# Varying a nanobody against 2-iminobutanoate/2-iminopropanoate deaminase

The target was 2-iminobutanoate/2-iminopropanoate deaminase: MNKHNKKTPVKTALFASKAPLEWAIVNNGTLYTAQIPIDDTGVVVAGGIEAQTRQTFNNLVHTLECAGESLDSVLQVLIYVTDREYLKTVNEVYAEYFSAPYPNRAAMVVAGLAREEILVEFVVYASATNAMIDSAAP

The starting binder was a nanobody: EVQLVESGGGLVQPGRSLTLSCAASGFTRNFLWMGWYRQAPGKQRELVAAIFFSRTDYADSVKGRFTISRDNAKNSIYLQMNSLRPEDTALYYCAAAWIYKSRYKYYWGQGTQVTVSS

Co-folded model of the target and the binder:
């Protein structure tokens, strides 16, 4: 069988999903992930769209760092929200996390996400060409 | 405005315990990383203990004696310091970090003094 088509899970500290999924997969120099606004106990954070967007970003940053990458490695972000009115807040938080050059991006309003309390989800593609870096705190 | 405020320092005899607390105020976000540093007079600042997500890390000199914990509901971290030694005497700082513009942004407390002597 083709060893070049192997998918490699990224080990993260995100709360394990009850669904059959990996939080991130690497193949052929690309990282694939979807991120939702859960805390470290798997609970969707309170505080509405702003808090959920920040938590989703923080989960993304953690996942990227587990793969030896950073937000600078992000190539494309697909943004799913459950209400068009959320996009203003999502965009404001997004601009706090990213700097130029920005990832490619699309944003969609959907009827719902996998859990009723989830207001936002990111699907993210990133480059995955670096070795793991054991970074120190300041 | 984000502020980190330490408390719980003091003068204790060797072999005793102290609990340090650090509370965040003006904070509406989850920090990715929180931790404790210490600096003794004439020495370089050193990491004592840190929490990143659900993972903890400790300096070798305190492992087995100190325990870091976090209470997300109170936006607080704690350092339980058991079996204190004179070499643990230092100014203890709380630190925290989050991401802004693809960069870590760090916050520091003013410190709380721990003195271990007879």

The site was largely helical, running along target residues Glu50 to Cys66 and taking in Leu71, Asp72 and Ala95 to Tyr97, with loop residues such as Ala13, Leu14 and Ser99 alongside. It mixed charged and polar side chains with hydrophobic ones, and the nanobody met it with all three binding loops, CDR1, CDR2 and CDR3. Residues are numbered sequentially along each chain, without an antibody numbering scheme.

All structures and outcomes here came from computation, and none was measured in an experiment. Each candidate carried one swap in the binder and was compared with the incumbent, the best design up to that point.

1. Swapping tyrosine 100 to leucine in CDR3 was predicted to weaken binding. The tyrosine had rested against the target's Glu96, whereas the leucine variant could not be placed reliably. A flat ring may cover the glutamate side chain better than a short, branched one does. The starting design remained the incumbent.

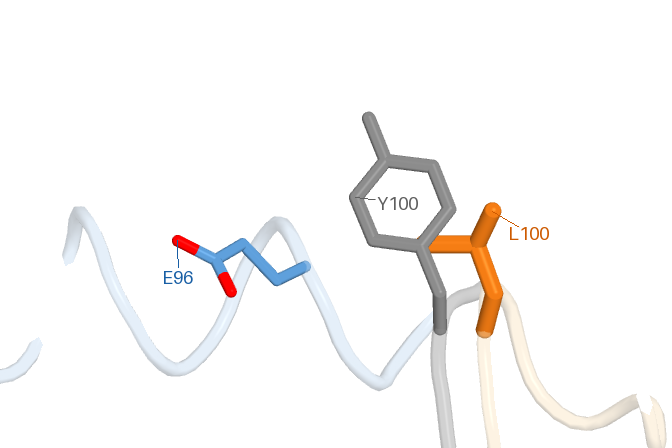
Tyrosine 100 to leucine, with the old side chain in gray, the new one in orange and the target's Glu96 in blue. Only one of the repeated predictions is pictured each time, with dashes for its possible hydrogen bonds; the description keeps to bonds found in a majority of the models.

2. Changing leucine 32 to serine in CDR1 left predicted binding about the same. Leucine had touched the target's Asn58 and Val61, and the smaller serine reached only Asn58. Meanwhile the binder's Phe52 and Tyr104 picked up contacts with the target's Ala136 and Pro138, respectively, which may have offset the loss. The swap was not kept.

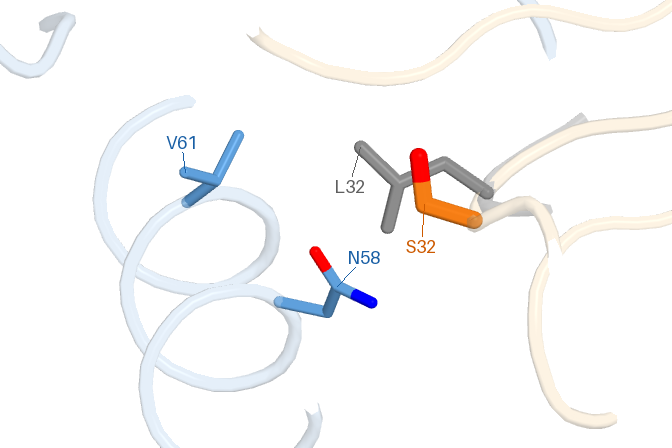
Leucine 32 to serine, beside the target's Asn58 and Val61.

3. In CDR2, arginine 55 to asparagine made no appreciable difference to predicted binding. The arginine had held no consistent contact with the target, so there may have been little to lose. The variant's placement was too uncertain to say more, and the incumbent stayed.

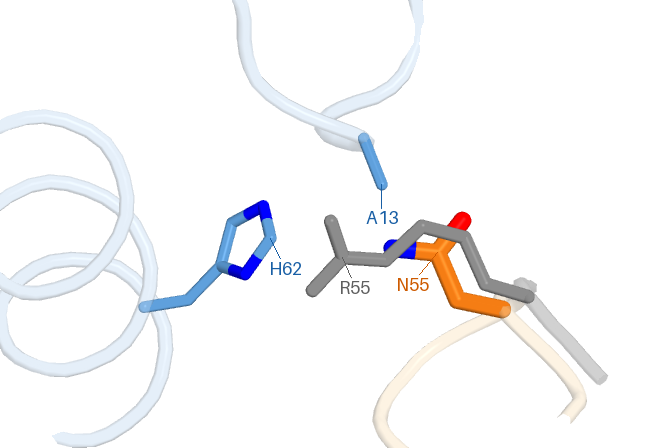
Arginine 55 to asparagine, with the target's Ala13 and His62.

4. The candidate carrying serine 102 to phenylalanine in CDR3 was predicted to bind more weakly. Serine's backbone had formed a hydrogen bond with the backbone of the target's Tyr97, and no dependable arrangement emerged after the swap. Where two main chains approach this closely, there may be no room for a bulky ring.

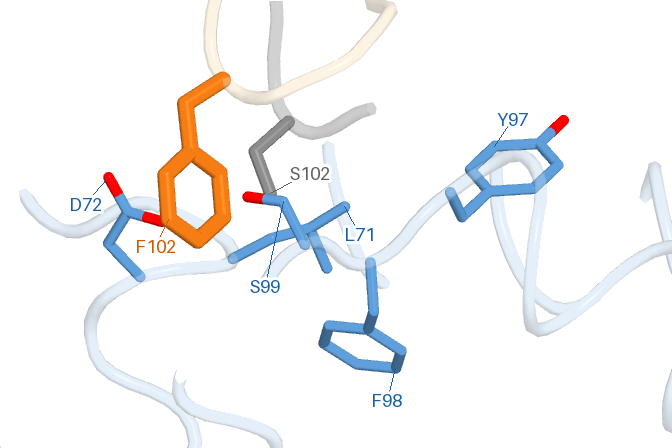
Serine 102 to phenylalanine, laid onto the earlier design's pose, with the target's Leu71, Asp72, Tyr97, Phe98 and Ser99.

5. One position along, arginine 103 to proline was predicted to weaken binding. The arginine had made a salt bridge with the target's Asp72, and how the variant sat was unclear. Proline removes the positive charge and also restricts the backbone, so either effect could have been responsible.

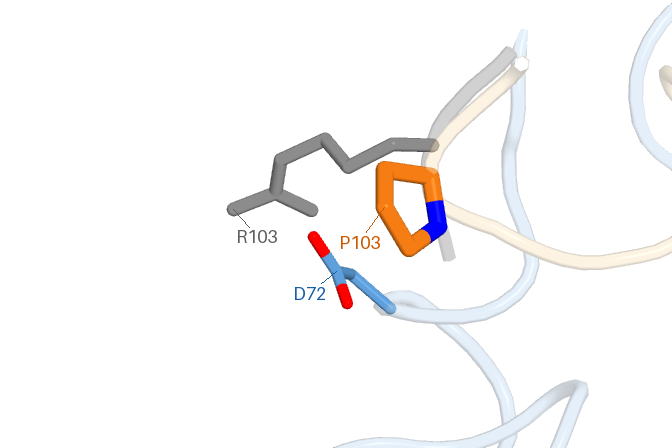
Arginine 103 to proline, overlaid on the earlier design's pose near the target's Asp72.

6. Swapping lysine 101 to serine, also in CDR3, weakened predicted binding. Lysine had hydrogen-bonded to the backbone of the target's Ala95, while its own backbone paired with that of the target's Glu96. The variant had no well-defined position on the target. Serine can in principle make the same backbone bond, which suggests that lysine's reach or charge mattered too.

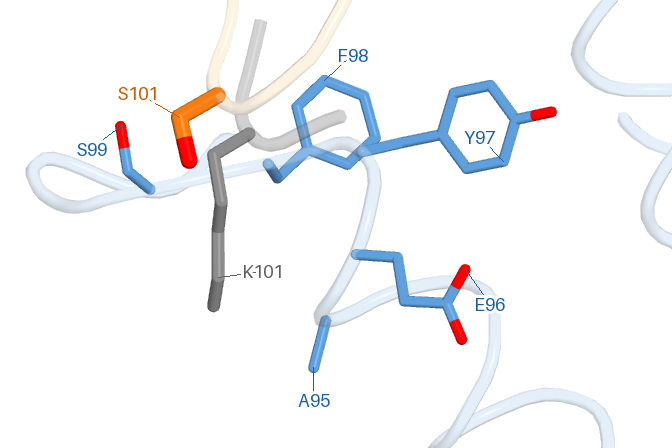
Lysine 101 to serine, alongside target residues Ala95 to Ser99.

7. With tyrosine 100 to histidine, binding was predicted to weaken. Tyrosine's contact with the target's Glu96 gave way to an uncertain placement, as it had with leucine. Histidine is aromatic but smaller and more polar, so a ring alone was apparently not enough. The starting design was still the incumbent.

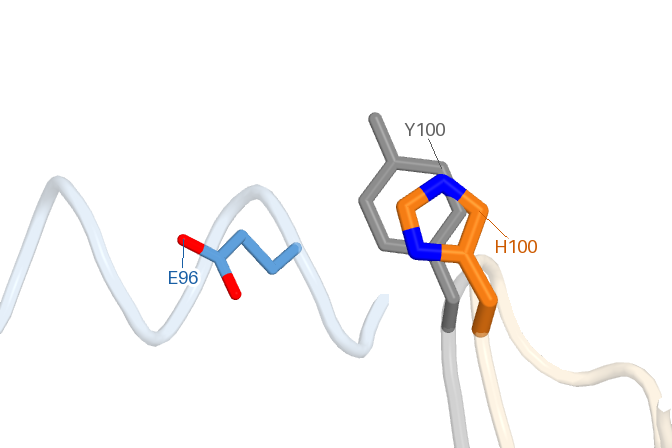
Tyrosine 100 to histidine, next to the target's Glu96.

8. Changing arginine 29 to glycine in CDR1 was predicted to strengthen binding greatly. The arginine had formed a salt bridge with the target's Glu96, but it had also pressed against the target's Arg54, bringing two positive charges together. Glycine only grazed the target's Ala51 and Arg54. The binder's neighbouring Thr28 now lay against the target's Glu50 and made a backbone hydrogen bond to its Arg54, while the binder's Ser102 gained a hydrogen bond to the target's Ser99. Relief from repulsion, perhaps helped by glycine's flexibility, seems to have outweighed the lost salt bridge. This candidate became the incumbent.

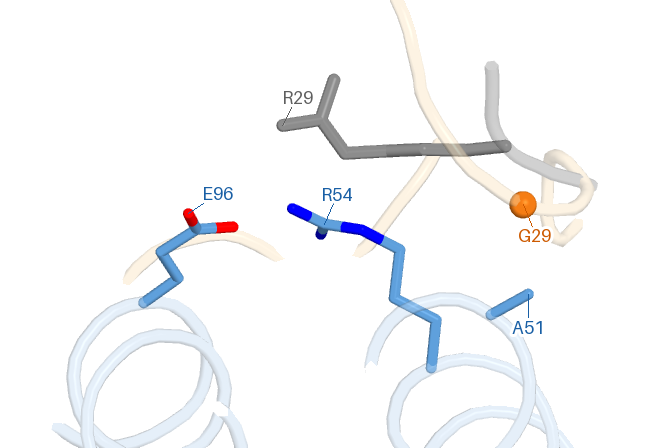
Arginine 29 to glycine, with the target's Ala51, Arg54 and Glu96.

9. In CDR2, phenylalanine 53 to glutamine was predicted to weaken binding. The ring had nestled against the target's Leu14, Asn59 and His62. Glutamine kept the His62 contact and hydrogen-bonded to Asn59, but lost Leu14. Elsewhere, the binder's Ser54 bonded to the backbone of the target's Ala13 and the binder's Trp98 met the target's Glu96, while the salt bridge from the binder's Arg103 to the target's Asp72 disappeared. The gains apparently did not cover the losses, and phenylalanine stayed.

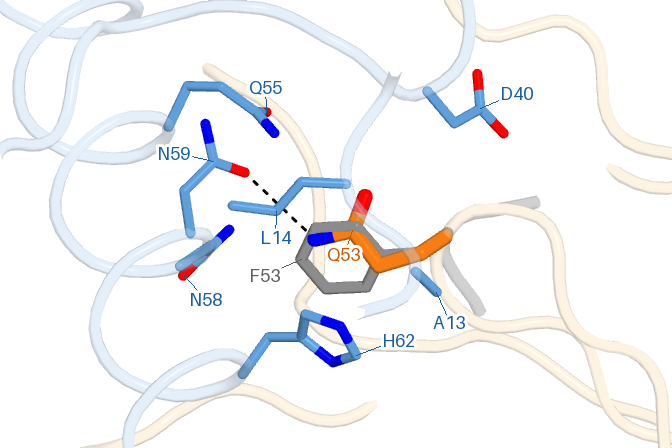
Phenylalanine 53 to glutamine, among target residues including Ala13, Leu14, Asn59 and His62.

10. The adjacent swap, phenylalanine 52 to tyrosine, was predicted to strengthen binding. Phenylalanine had made no lasting contact, whereas tyrosine leaned on the target's His62 and hydrogen-bonded to its Glu65. The two side chains differ only by a hydroxyl, a good donor for a carboxylate, and that bond probably helped hold the ring in place. The swap was carried forward with Gly29.

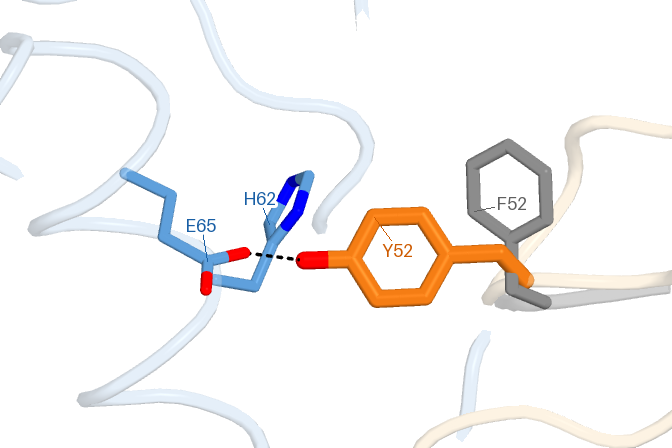
Phenylalanine 52 to tyrosine, with the target's His62 and Glu65.

11. In CDR1, phenylalanine 31 to tyrosine was predicted to weaken binding sharply. Both rings merely brushed the target's Asn58. However, the binder's Thr28 lost its contacts with the target's Glu50 and Ala51 and its backbone hydrogen bond to the target's Arg54. New contacts from the binder's Trp33 and Tyr104 to the target's Pro138 did not compensate. The added hydroxyl may have acted indirectly, by disturbing the shape of CDR1.

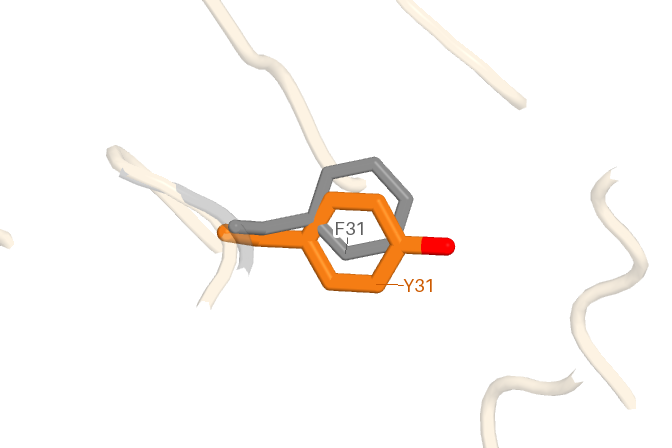
Phenylalanine 31 to tyrosine, with no target residue near enough to be drawn.

12. Phenylalanine 53 to glutamine, now on the incumbent containing Tyr52, was again predicted to weaken binding. The ring had touched the target's Leu14, Asn58, Asn59 and His62, while glutamine offered only the hydrogen bond to Asn59 and contact with His62. No salt bridge was lost this time, which points more directly to the value of the ring's broad, nonpolar surface.

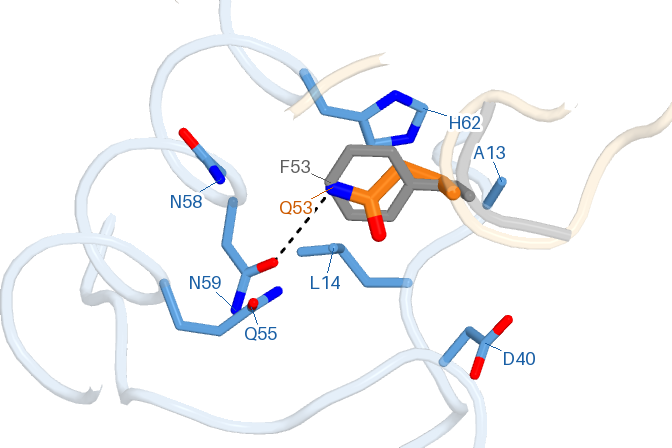
Phenylalanine 53 to glutamine, with target residues including Leu14, Asn58, Asn59 and His62.

13. Swapping isoleucine 99 to phenylalanine in CDR3 gave much weaker predicted binding. Isoleucine had sat against the target's Val61 and Tyr97. Phenylalanine kept both and also reached the target's Leu71, and the binder's framework residue Asn72 gained a hydrogen bond to the target's Asp40. These contacts do not explain the result, although the larger ring may have strained the fit.

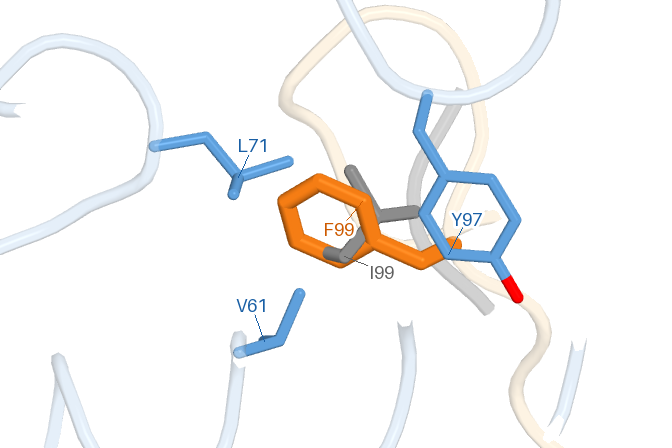
Isoleucine 99 to phenylalanine, with the target's Val61, Leu71 and Tyr97.

14. The candidate with leucine 32 to alanine was predicted to bind more weakly. Both side chains touched the target's Asn58, but the binder's Asn30 lost its hydrogen bond to the target's Gln55, and the binder's Arg70 lost a salt bridge to the target's Asp40. Since the similarly small serine had been tolerated in the starting design, size alone is an unlikely explanation. The effect may have depended on the swaps adopted in between.

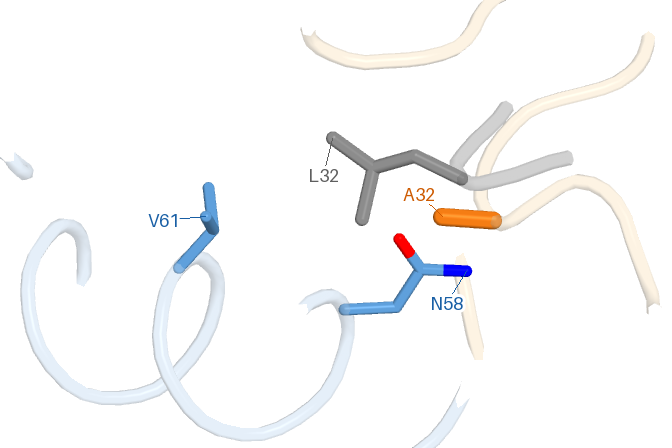
Leucine 32 to alanine, beside the target's Asn58 and Val61.

15. Changing tryptophan 98 to threonine in CDR3 was predicted to strengthen binding. Tryptophan had lain against the target's Arg54, while threonine made only glancing contact with the target's Arg54 and Tyr97. The salt bridge between the binder's Arg70 and the target's Asp40 also went, so the contacts offer no clear reason for the gain. Removing a bulky ring may have let the surrounding loops settle more comfortably. This candidate became the incumbent.

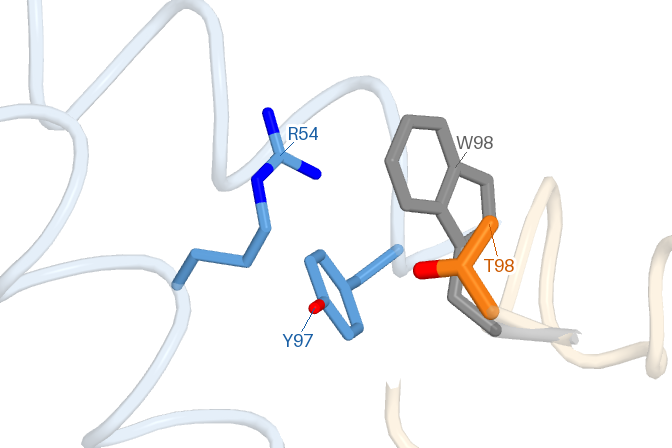
Tryptophan 98 to threonine, with the target's Arg54 and Tyr97.

16. Leucine 32 to isoleucine left predicted binding essentially unchanged. The two isomers both contacted the target's Asn58 and Val61, in keeping with their similar size and hydrophobicity. The binder's Ser102 lost its hydrogen bond to the target's Ser99 at no evident cost. Leucine was retained.

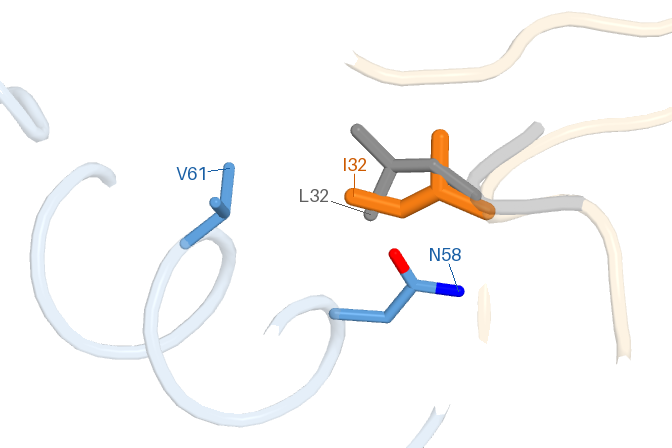
Leucine 32 to isoleucine, near the target's Asn58 and Val61.

17. After the swap of tyrosine 100 to phenylalanine, predicted binding held about level. Phenylalanine rested on the target's Glu96 just as tyrosine had. Taken with the leucine and histidine results, this suggests that the six-membered ring did the work and the hydroxyl was dispensable. The incumbent kept its tyrosine.

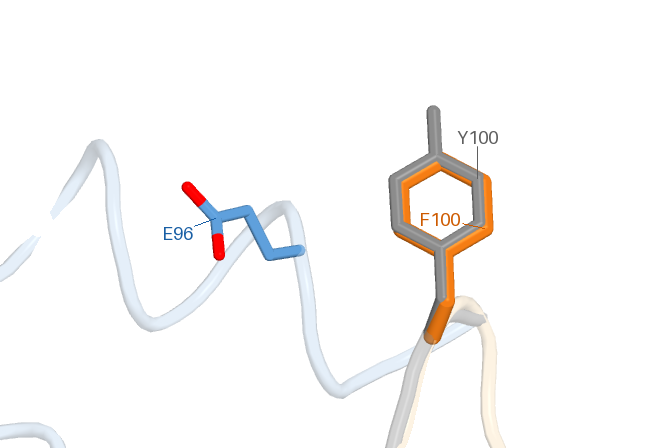
Tyrosine 100 to phenylalanine, beside the target's Glu96.

18. Tyrosine 100 to glutamate was predicted to weaken binding greatly. The ring that had covered the target's Glu96 was gone, and the variant could not be positioned with confidence. It probably paid twice, by losing the aromatic surface and by bringing a negative charge toward another glutamate.

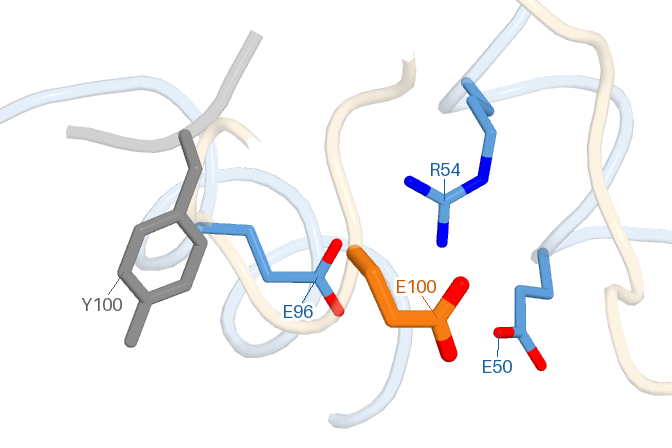
Tyrosine 100 to glutamate, laid onto the earlier design's pose, with the target's Glu50, Arg54 and Glu96.

The best design overall was candidate 15: EVQLVESGGGLVQPGRSLTLSCAASGFTGNFLWMGWYRQAPGKQRELVAAIYFSRTDYADSVKGRFTISRDNAKNSIYLQMNSLRPEDTALYYCAAATIYKSRYKYYWGQGTQVTVSS

It combined arginine 29 to glycine, phenylalanine 52 to tyrosine and tryptophan 98 to threonine. It was predicted to bind far more strongly than the starting design, and its interface was modelled with confidence.

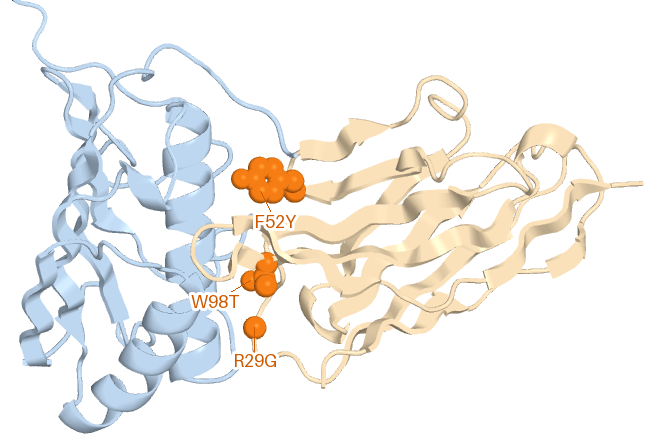
The whole final complex, with the target in pale blue, the binder in pale orange and the side chains that differ from the start as orange spheres.

In CDR1, the predictions favored glycine over arginine at binder position 29, near the target's Arg54. The contacts came from its neighbours: Phe27 and Thr28 engaged the target's Glu50, Ala51 and Arg54 between them, and Asn30 hydrogen-bonded to the target's Gln55 and Asn58. Leucine or isoleucine suited position 32. In CDR2, the preference was for two aromatics, a tyrosine at 52 to bond with the target's Glu65 and a phenylalanine at 53 to span the target's Leu14 and the helix around its Asn59 and His62.

In CDR3, the predictions favored threonine over tryptophan at 98, isoleucine at 99 against the target's Val61 and Tyr97, and tyrosine or phenylalanine at 100 over the target's Glu96. The binder's Lys101 and Ser102 paired with the target's backbone, while its Arg103 and Tyr104 met the target's acidic Asp72 and Glu65.

The largest predicted penalties came from tyrosine at binder position 31, phenylalanine at 99 and glutamate at 100. The predictions also argued against alanine at 32, glutamine at 53, leucine or histidine at 100, serine at 101, phenylalanine at 102 and proline at 103. Overall, they favored a binder that kept like charges apart, preserved the backbone pairing of CDR3 and placed rings only where the surface seemed to have room for them.